# Mutating a nanobody against an HPr-rel-A system PqqD family protein

The target is an HPr-rel-A system PqqD family protein from Ignavibacteriota.

Target sequence: MLNISIPKNLAVSDSGFLFLTSTGETFTLNEIGHFIFKQFQQNGTLEDVKKKVVQEYDVDPASLEKDLDDFIGQLKAYNLVETK

Starting nanobody, numbered sequentially along the chain: EVQLVESGGGLVQPGGSLRLSCAASGFLFFFYAMYWVRQAPGKGLEWVATISSSGRKKYYVDSVKGRFTISRDNAKKSLYLQMNSLRAEDTAVYYCARELGMIIVNPEDLDYILYRGQGTLVTVSS

Predicted structure:
């Protein structure tokens, strides 16, 4: 099971503003990215997050896979999530 | 794969109007902010307008404010640019573009445009 966790050094606002305390870098998530990120903040598994996105936006689960994988890849690249 | 196909360009007189359309496929359209950018002959890319994924927030370069309107129809996976009061300096190839990902960057910053279509030519001439 893929675990995605939020680094301790990341400050997250209710508006989707992110701040890495270790580097001083700032980021803003778009509307959908903010929704998805909140699910990970609640210790949701990848499967839980997929189900919630499908439920919230009424999207085909197969269509979601690529966009979600791309988003997670971006988050990892910017050190905004950790995977184990 | 991400595909963006622009249409609606053409020749128009100064003061005239055109409506550009962009058909999107290969990604969940409503997940992303979308852009119109343009390239005048012999010039670099210029940002024209941005619309948020929900369509609630719209941003324009100063030179087109009050004349151009960006809009989207998420059900049809389509992006539009209504161009009114056209001027000769609006002559350019116009491109539909998608933001890099779900991480929002400065809406005026062209460094964050990853995907764009083939473009549609708008010529404003008497």

All structures and binding effects here are computed, and none is measured.

## Tyr32Asp + Ser53Arg

With the starting nanobody as the template, what do an acid in CDR1 and a base in CDR2 do?

Result: Predicted affinity decreases sharply. In the template, Tyr32 packs against and hydrogen-bonds to target Asp67, while Ser53 hydrogen-bonds to target Glu31. The mutant cannot be placed reliably. Repulsion between the new aspartate and target Asp67 is plausible, but either mutation could be responsible.

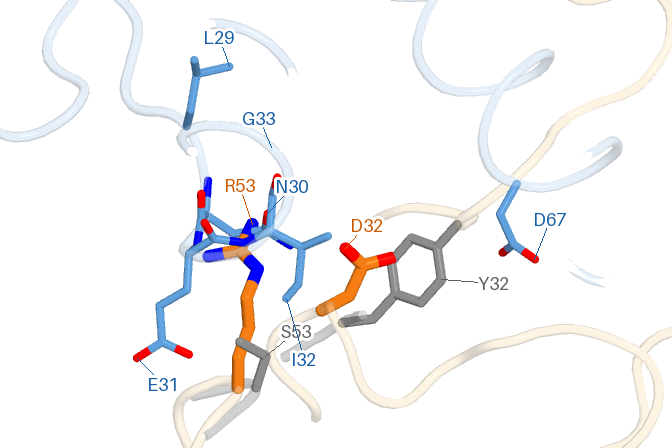
Ser53Arg and Tyr32Asp laid onto the template's pose, with old side chains gray, new ones orange, and target residues, including Glu31 and Asp67, blue. The close-ups each come from a single predicted structure, whose polar contacts are dashed; the description keeps to bonds found in a majority of the models.

## Phe27Arg + Tyr32Asn

What if two CDR1 aromatics become polar?

Result: The pair is predicted to impair binding, and its pose is uncertain. Binder Phe27 only grazes target Asp67, whereas binder Tyr32 engages it directly. Asparagine may be too short to take over that role, though the mutations are not separated.

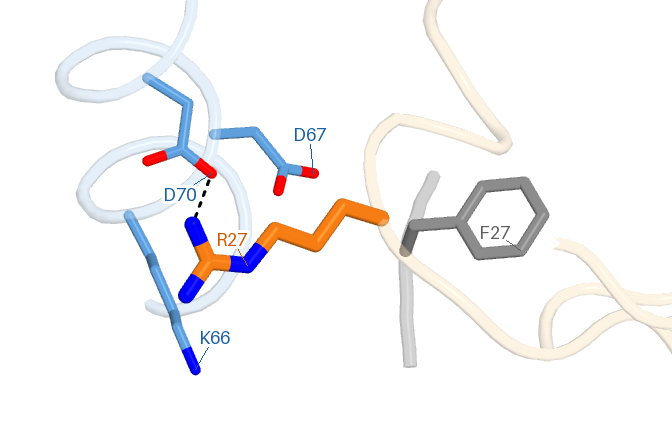
Phe27Arg beside target Lys66, Asp67 and Asp70.

## Met102Phe

How does this template respond to a ring at CDR3 position 102?

Result: Computed binding goes down. Binder Met102 lies against target Asn30, Ile32, Gly33, Ile36, Asp67 and Phe71, and its backbone hydrogen-bonds to the Asn30 backbone and to Gln74. Phenylalanine keeps the hydrophobic character, and no dependable model is available to explain the loss.

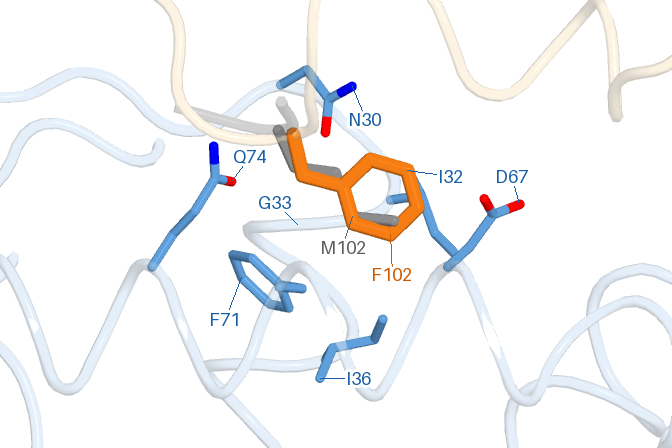
Met102Phe among target Asn30, Ile32, Ile36 and Phe71.

## Leu28Thr + Met102Ile

What follows from placing beta-branched side chains at binder positions 28 and 102?

Result: Predicted affinity is about unchanged, so the template stays. Leu28 in CDR1 touches target Val59, Ser63, Leu64 and Asp67; threonine touches only Asp67, to which it hydrogen-bonds. Ile102 keeps the backbone bond to target Asn30 but packs only against Asn30 and Phe71.

The nanobody also shifts. Its Phe30 gains target Ile32, and its Ser53 gains target Tyr57 and a backbone bond to Glu31. Meanwhile its Phe31 leaves target Leu64, its Tyr32 loses the bond to Asp67, and its Ile104 stops packing against target Thr28. These changes may cancel.

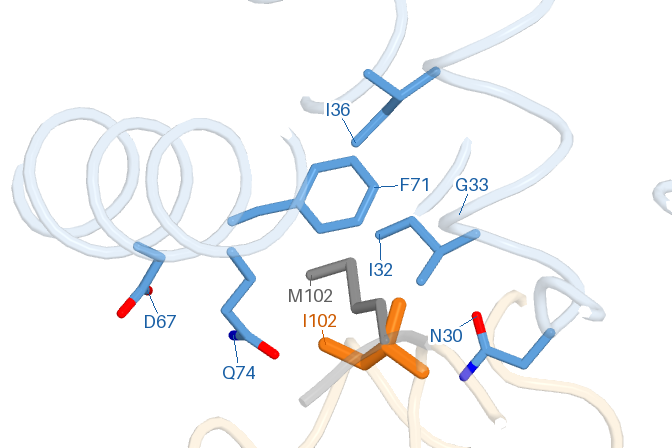
Met102Ile with target Asn30, Ile32, Ile36 and Phe71.

## Met102Leu

How does leucine compare with methionine at binder position 102?

Result: Computed binding holds roughly level, and the mutation is not kept. Leucine retains the backbone bond to target Asn30 and packing with Asn30, Gly33 and Phe71. Contacts with target Ile32, Ile36, Asp67 and Gln74 disappear, suggesting that they are dispensable here.

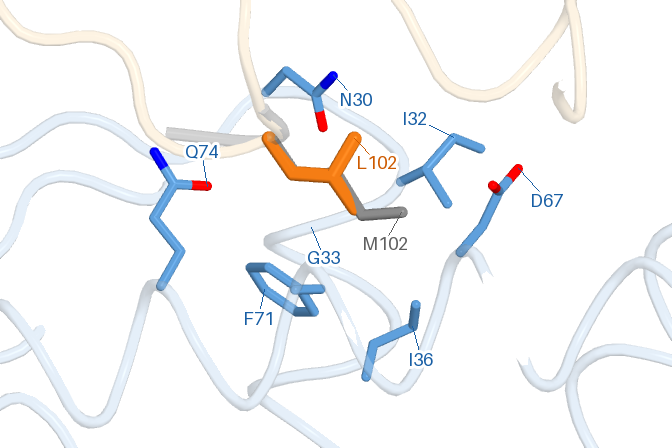
Met102Leu with target Asn30, Gly33 and Phe71.

## Glu99Asp + Ile104Arg

What happens when CDR3 receives a shorter acid and a long base?

Result: The mutant is predicted to bind more weakly, with no clear pose. Binder Glu99 hydrogen-bonds to target Asn30. Binder Ile104 pairs backbones with target Thr28 and rests against Thr28, Leu29 and Asn30. Aspartate may fall short of its partner, or arginine may sit poorly on the target strand.

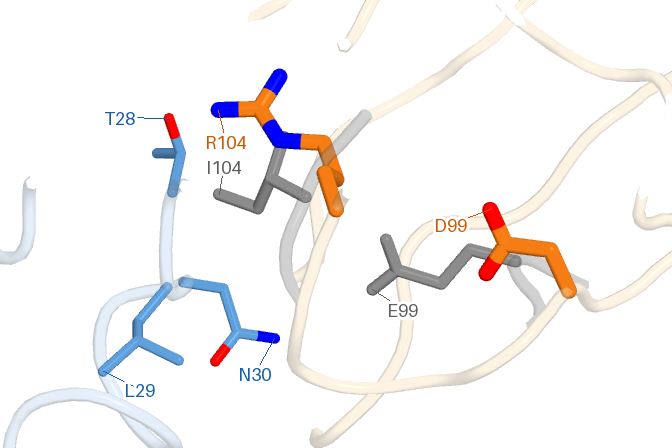
Ile104Arg and Glu99Asp along target Thr28, Leu29 and Asn30.

## Ile103Tyr

Does tyrosine suit a CDR3 position with aromatic neighbors?

Result: Predicted affinity decreases. Binder Ile103 nestles against target Phe27, Gln74 and Tyr78. A longer, hydroxyl-bearing ring may not fit that space, although the mutant's placement is too uncertain to tell.

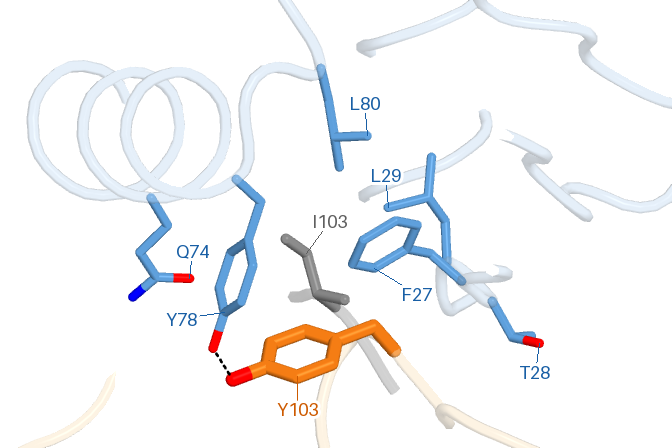
Ile103Tyr near target Phe27, Gln74 and Tyr78.

## Phe31Tyr + Ser53Arg

What does a hydroxyl on binder Phe31 do alongside arginine at position 53?

Result: Computed binding goes down steeply, and no trustworthy complex emerges. Phe31 in CDR1 contacts target Ile32, Leu64 and Asp67, a partly hydrophobic setting where burying a hydroxyl could be costly. Arginine also removes the serine hydroxyl that bonds to target Glu31, so the cause is ambiguous.

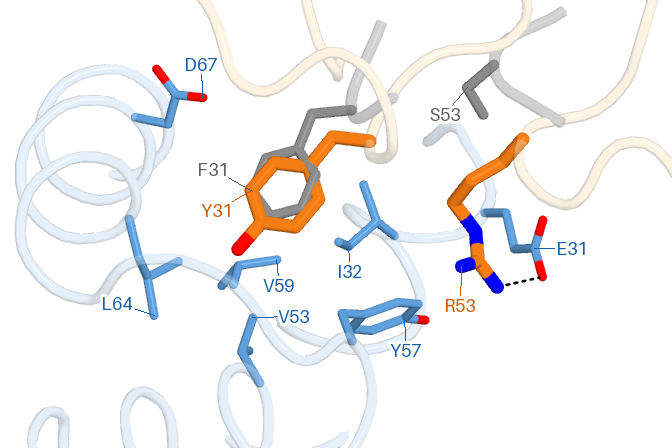
Phe31Tyr and Ser53Arg with target Glu31, Ile32, Leu64 and Asp67.

## Ser53Lys

What does a positive charge alone do opposite target Glu31?

Result: Lysine is predicted to impair binding. A salt bridge might seem a good replacement for binder Ser53's hydrogen bond, but the mutant has no settled pose. This spot probably suits a short hydrogen-bond donor better than a long cation.

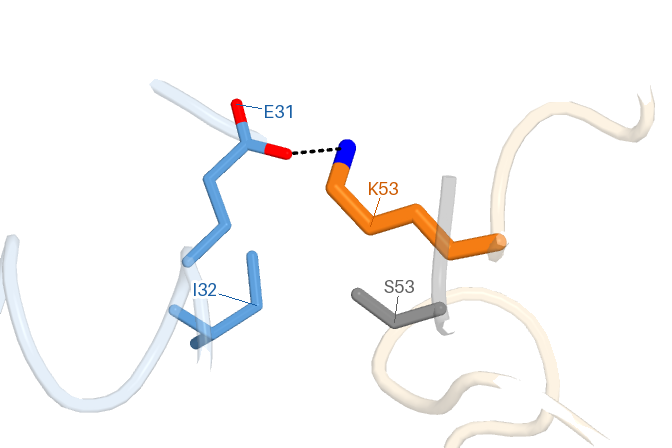
Ser53Lys beside target Glu31 and Ile32.

## Met102Gln

How does a polar side chain of similar length fare in place of binder Met102?

Result: Predicted affinity decreases, and the binding geometry is unresolved. Methionine lies among target Ile32, Ile36 and Phe71, where an amide would probably shed water without finding enough hydrogen-bond partners.

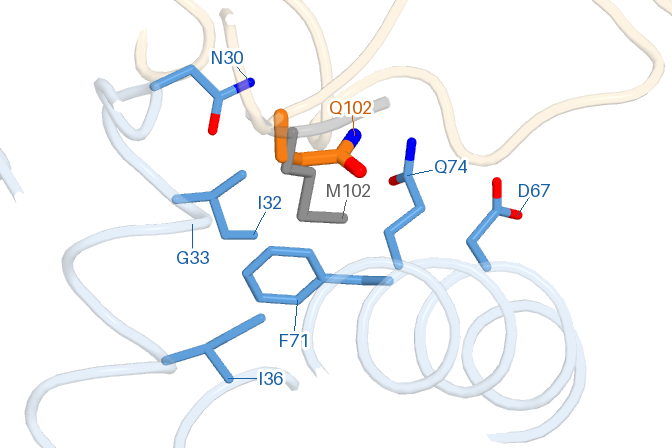
Met102Gln among target Ile32, Ile36 and Phe71.

## Leu28Ile + Ile104Thr

What comes of an isomer swap in CDR1 with a smaller, polar residue in CDR3?

Result: The mutant is predicted to bind more tightly and becomes the template. Ile28 keeps target Val59, Ser63 and Asp67, but loses Leu64 and the backbone bond to Asp67. Thr104 gives up isoleucine's packing while staying backbone-paired with target Thr28.

The new contacts appear nearby: binder Ile103 reaches target Leu29, binder Val105 meets target Phe27, and binder Asn106 pairs backbones with target Thr26. Longer pairing along the target strand may explain the gain, though neither mutation can be credited alone.

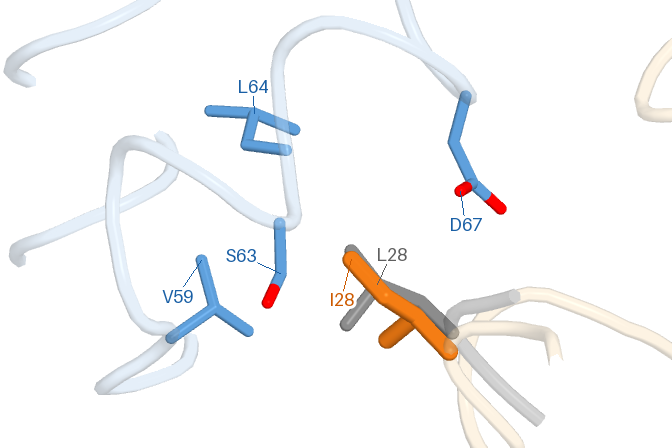
Leu28Ile with target Val59, Ser63, Leu64 and Asp67.

## Phe31Met

Can a flexible hydrophobic chain stand in for the binder's Phe31 ring?

Result: Methionine is predicted to impair binding severely. In this template Phe31 sits against target Ile32, Val53, Leu64 and Asp67, with its backbone bonded to Asn30. The mutant lacks a credible pose, which suggests that the ring's shape matters beyond its hydrophobicity.

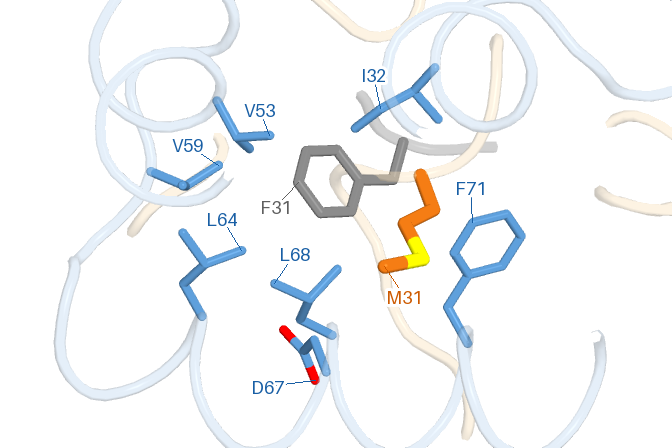
Phe31Met among target Ile32, Val53, Leu64 and Asp67.

## Ile28Met + Phe31Tyr

What if both these CDR1 side chains grow longer?

Result: Predicted affinity decreases greatly, leaving no reliable structure. Methionine may fit target Val59 and Ser63 less well than isoleucine does. Tyr31 features in another large loss, consistent with an unwelcome hydroxyl near target Ile32 and Leu64, but again it is not tested alone.

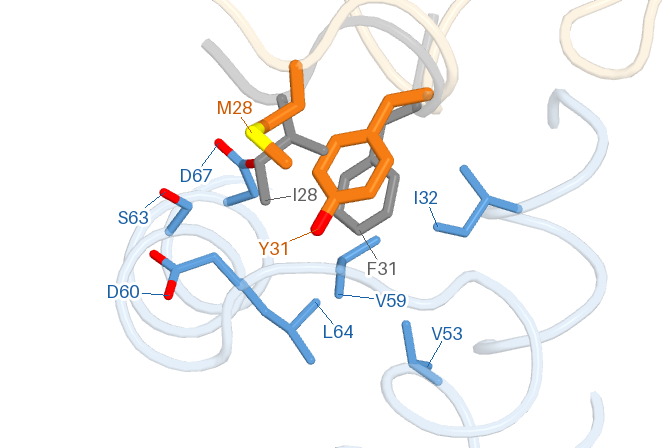
Phe31Tyr and Ile28Met with target Ile32, Val59, Ser63 and Leu64.

## Ile28Phe

How does an aromatic ring fare at binder position 28?

Result: This mutant is predicted to bind far more weakly. Ile28 rests on target Val59 and the helix residues Ser63 and Asp67. A rigid ring may be too bulky there, though the mutant's contacts cannot be established.

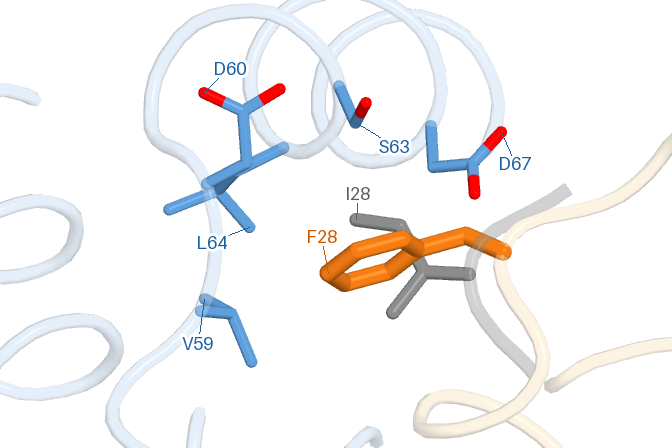
Ile28Phe beside target Val59, Ser63 and Asp67.

## Phe31Trp

What does a larger ring system do at binder position 31?

Result: Computed binding goes down. Tryptophan preserves the backbone bond to target Asn30 and the packing with Ile32, Val53, Leu64 and Asp67, so the contacts do not explain the decline.

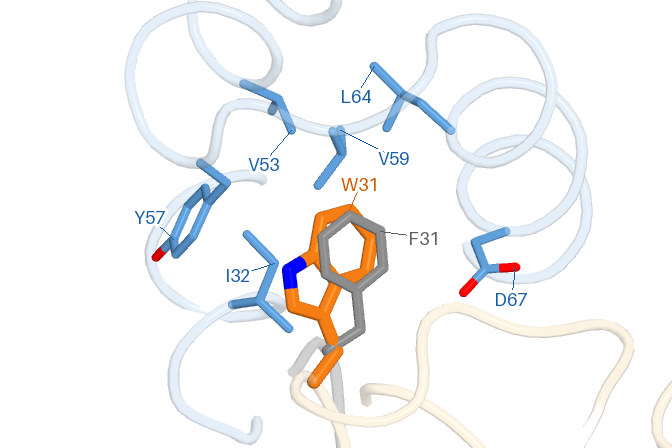
Phe31Trp among target Ile32, Val53, Leu64 and Asp67.

## Met102Phe with Ile28 and Thr104 present

What does phenylalanine at position 102 do in the current template?

Result: It is now predicted to improve binding and is carried forward. Phe102 keeps the backbone bond to target Asn30 and the packing with Asn30, Ile32, Gly33, Asp67 and Phe71. It also reaches target Ile36, which methionine misses in this template, while binder Ile28 loses target Asp67.

The ring may fill the space between the target helices more fully. Since the same mutation lowers predicted affinity in the starting nanobody, its benefit appears to depend on Leu28Ile, Ile104Thr or both.

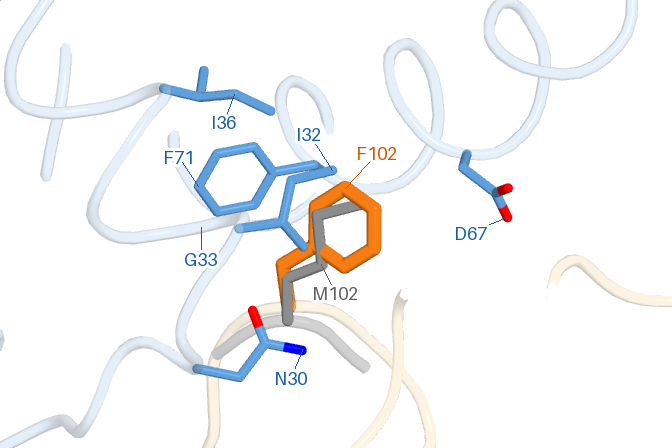
Met102Phe with target Ile32, Gly33, Ile36 and Phe71.

## Gly101His + Phe102Thr

What if CDR3 gains bulk at position 101 and sheds it at 102?

Result: Computed binding goes down by a wide margin, and the pose is undetermined. Binder Gly101 only brushes target Asn30 and Gln74. Histidine could crowd them or restrict the loop, while threonine probably cannot match the ring's reach toward target Ile36 and Phe71.

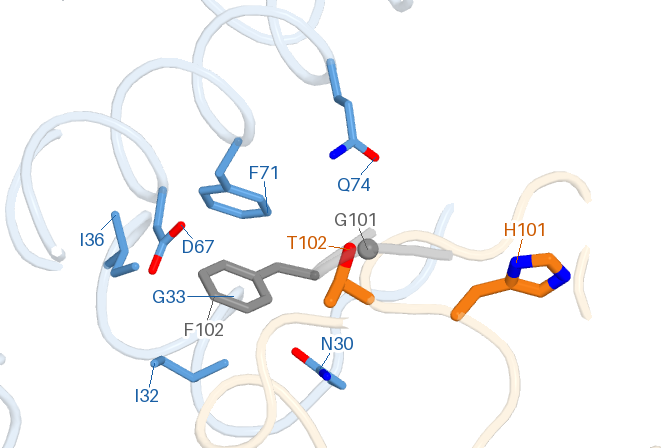
Phe102Thr and Gly101His near target Asn30, Ile36, Phe71 and Gln74.

## Phe31Ser + Glu99Thr

How do small hydroxyl side chains serve at binder positions 31 and 99?

Result: They are predicted to impair binding heavily. The template's Phe31 contacts target Ile32, Tyr57, Val59, Leu64 and Asp67, and its Glu99 touches and hydrogen-bonds to target Asn30. No firm model shows the mutant's contacts, but both replacements are probably too short to preserve these.

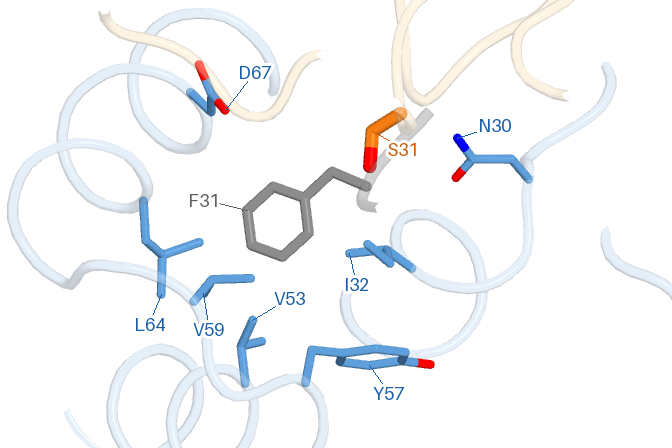
Phe31Ser among target Ile32, Tyr57, Val59 and Leu64.

## Val105Pro + Pro107Asp

What happens when CDR3 gains one proline and trades another for aspartate?

Result: Predicted affinity increases, and both mutations are kept. Pro105 lies against target Phe27 and Tyr78 as valine does, and position 107 has no lasting target contact before or after. Between them, binder Asn106 gains a hydrogen bond to target Thr26. Altered loop geometry may position it better, but the mutations' separate contributions are unknown.

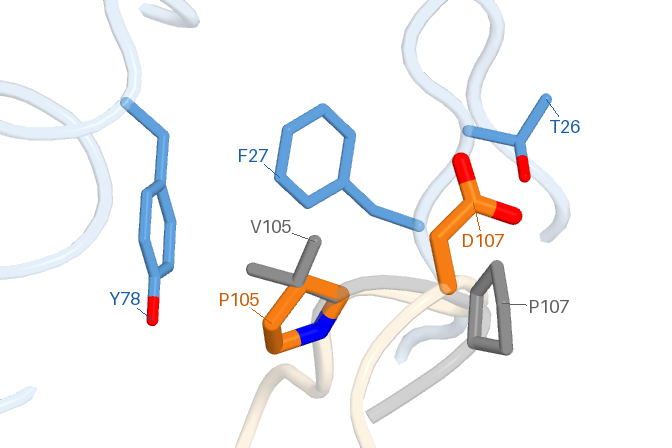
Val105Pro and Pro107Asp with target Thr26, Phe27 and Tyr78.

## Leu28Ile + Met102Phe + Ile104Thr + Val105Pro + Pro107Asp

The best design overall carries these mutations. Its interface is modelled with confidence, and it is predicted to bind far more tightly than the starting nanobody.

Final sequence: EVQLVESGGGLVQPGGSLRLSCAASGFIFFFYAMYWVRQAPGKGLEWVATISSSGRKKYYVDSVKGRFTISRDNAKKSLYLQMNSLRAEDTAVYYCARELGFITPNDEDLDYILYRGQGTLVTVSS

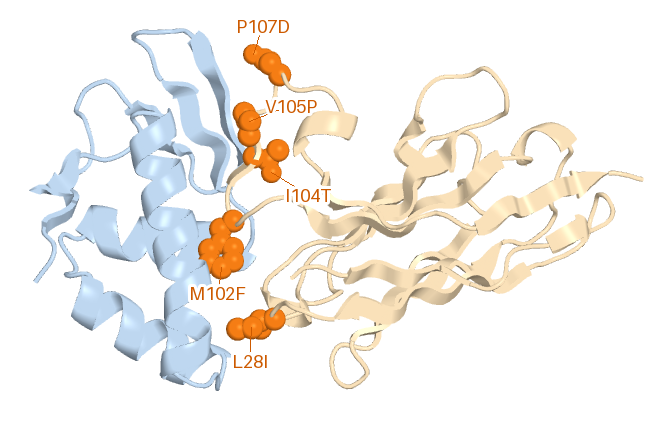
The final complex, with the target pale blue, the binder pale orange and side chains that differ from the start as orange spheres.

The predictions favor a CDR3 that runs along the target strand, with binder residues 102, 104 and 106 pairing backbones with target Asn30, Thr28 and Thr26. Position 102 wants a hydrophobic side chain facing target Ile36 and Phe71: methionine or leucine serves in the starting context, and phenylalanine is preferred once Ile28 and Thr104 are present. Binder Ile103 and Pro105 cover target Phe27 and Tyr78, although Pro105 is supported only together with Asp107, as Thr104 is with Ile28.

In CDR1, the models favor phenylalanine at position 31, against target Ile32, Val59 and Leu64, and a compact branched residue at 28. Around these hydrophobic contacts, they favor keeping the hydrogen bonds from binder Tyr32 to target Asp67, from the CDR2 serines to target Glu31, and from binder Glu99 to target Asn30, though Tyr32 and Glu99 are changed only in double mutants.

On the binder, the predictions argue against replacing Phe31, putting rings at 28 or 103, making 102 polar, or placing a long cation at 53, even with a target acid close by.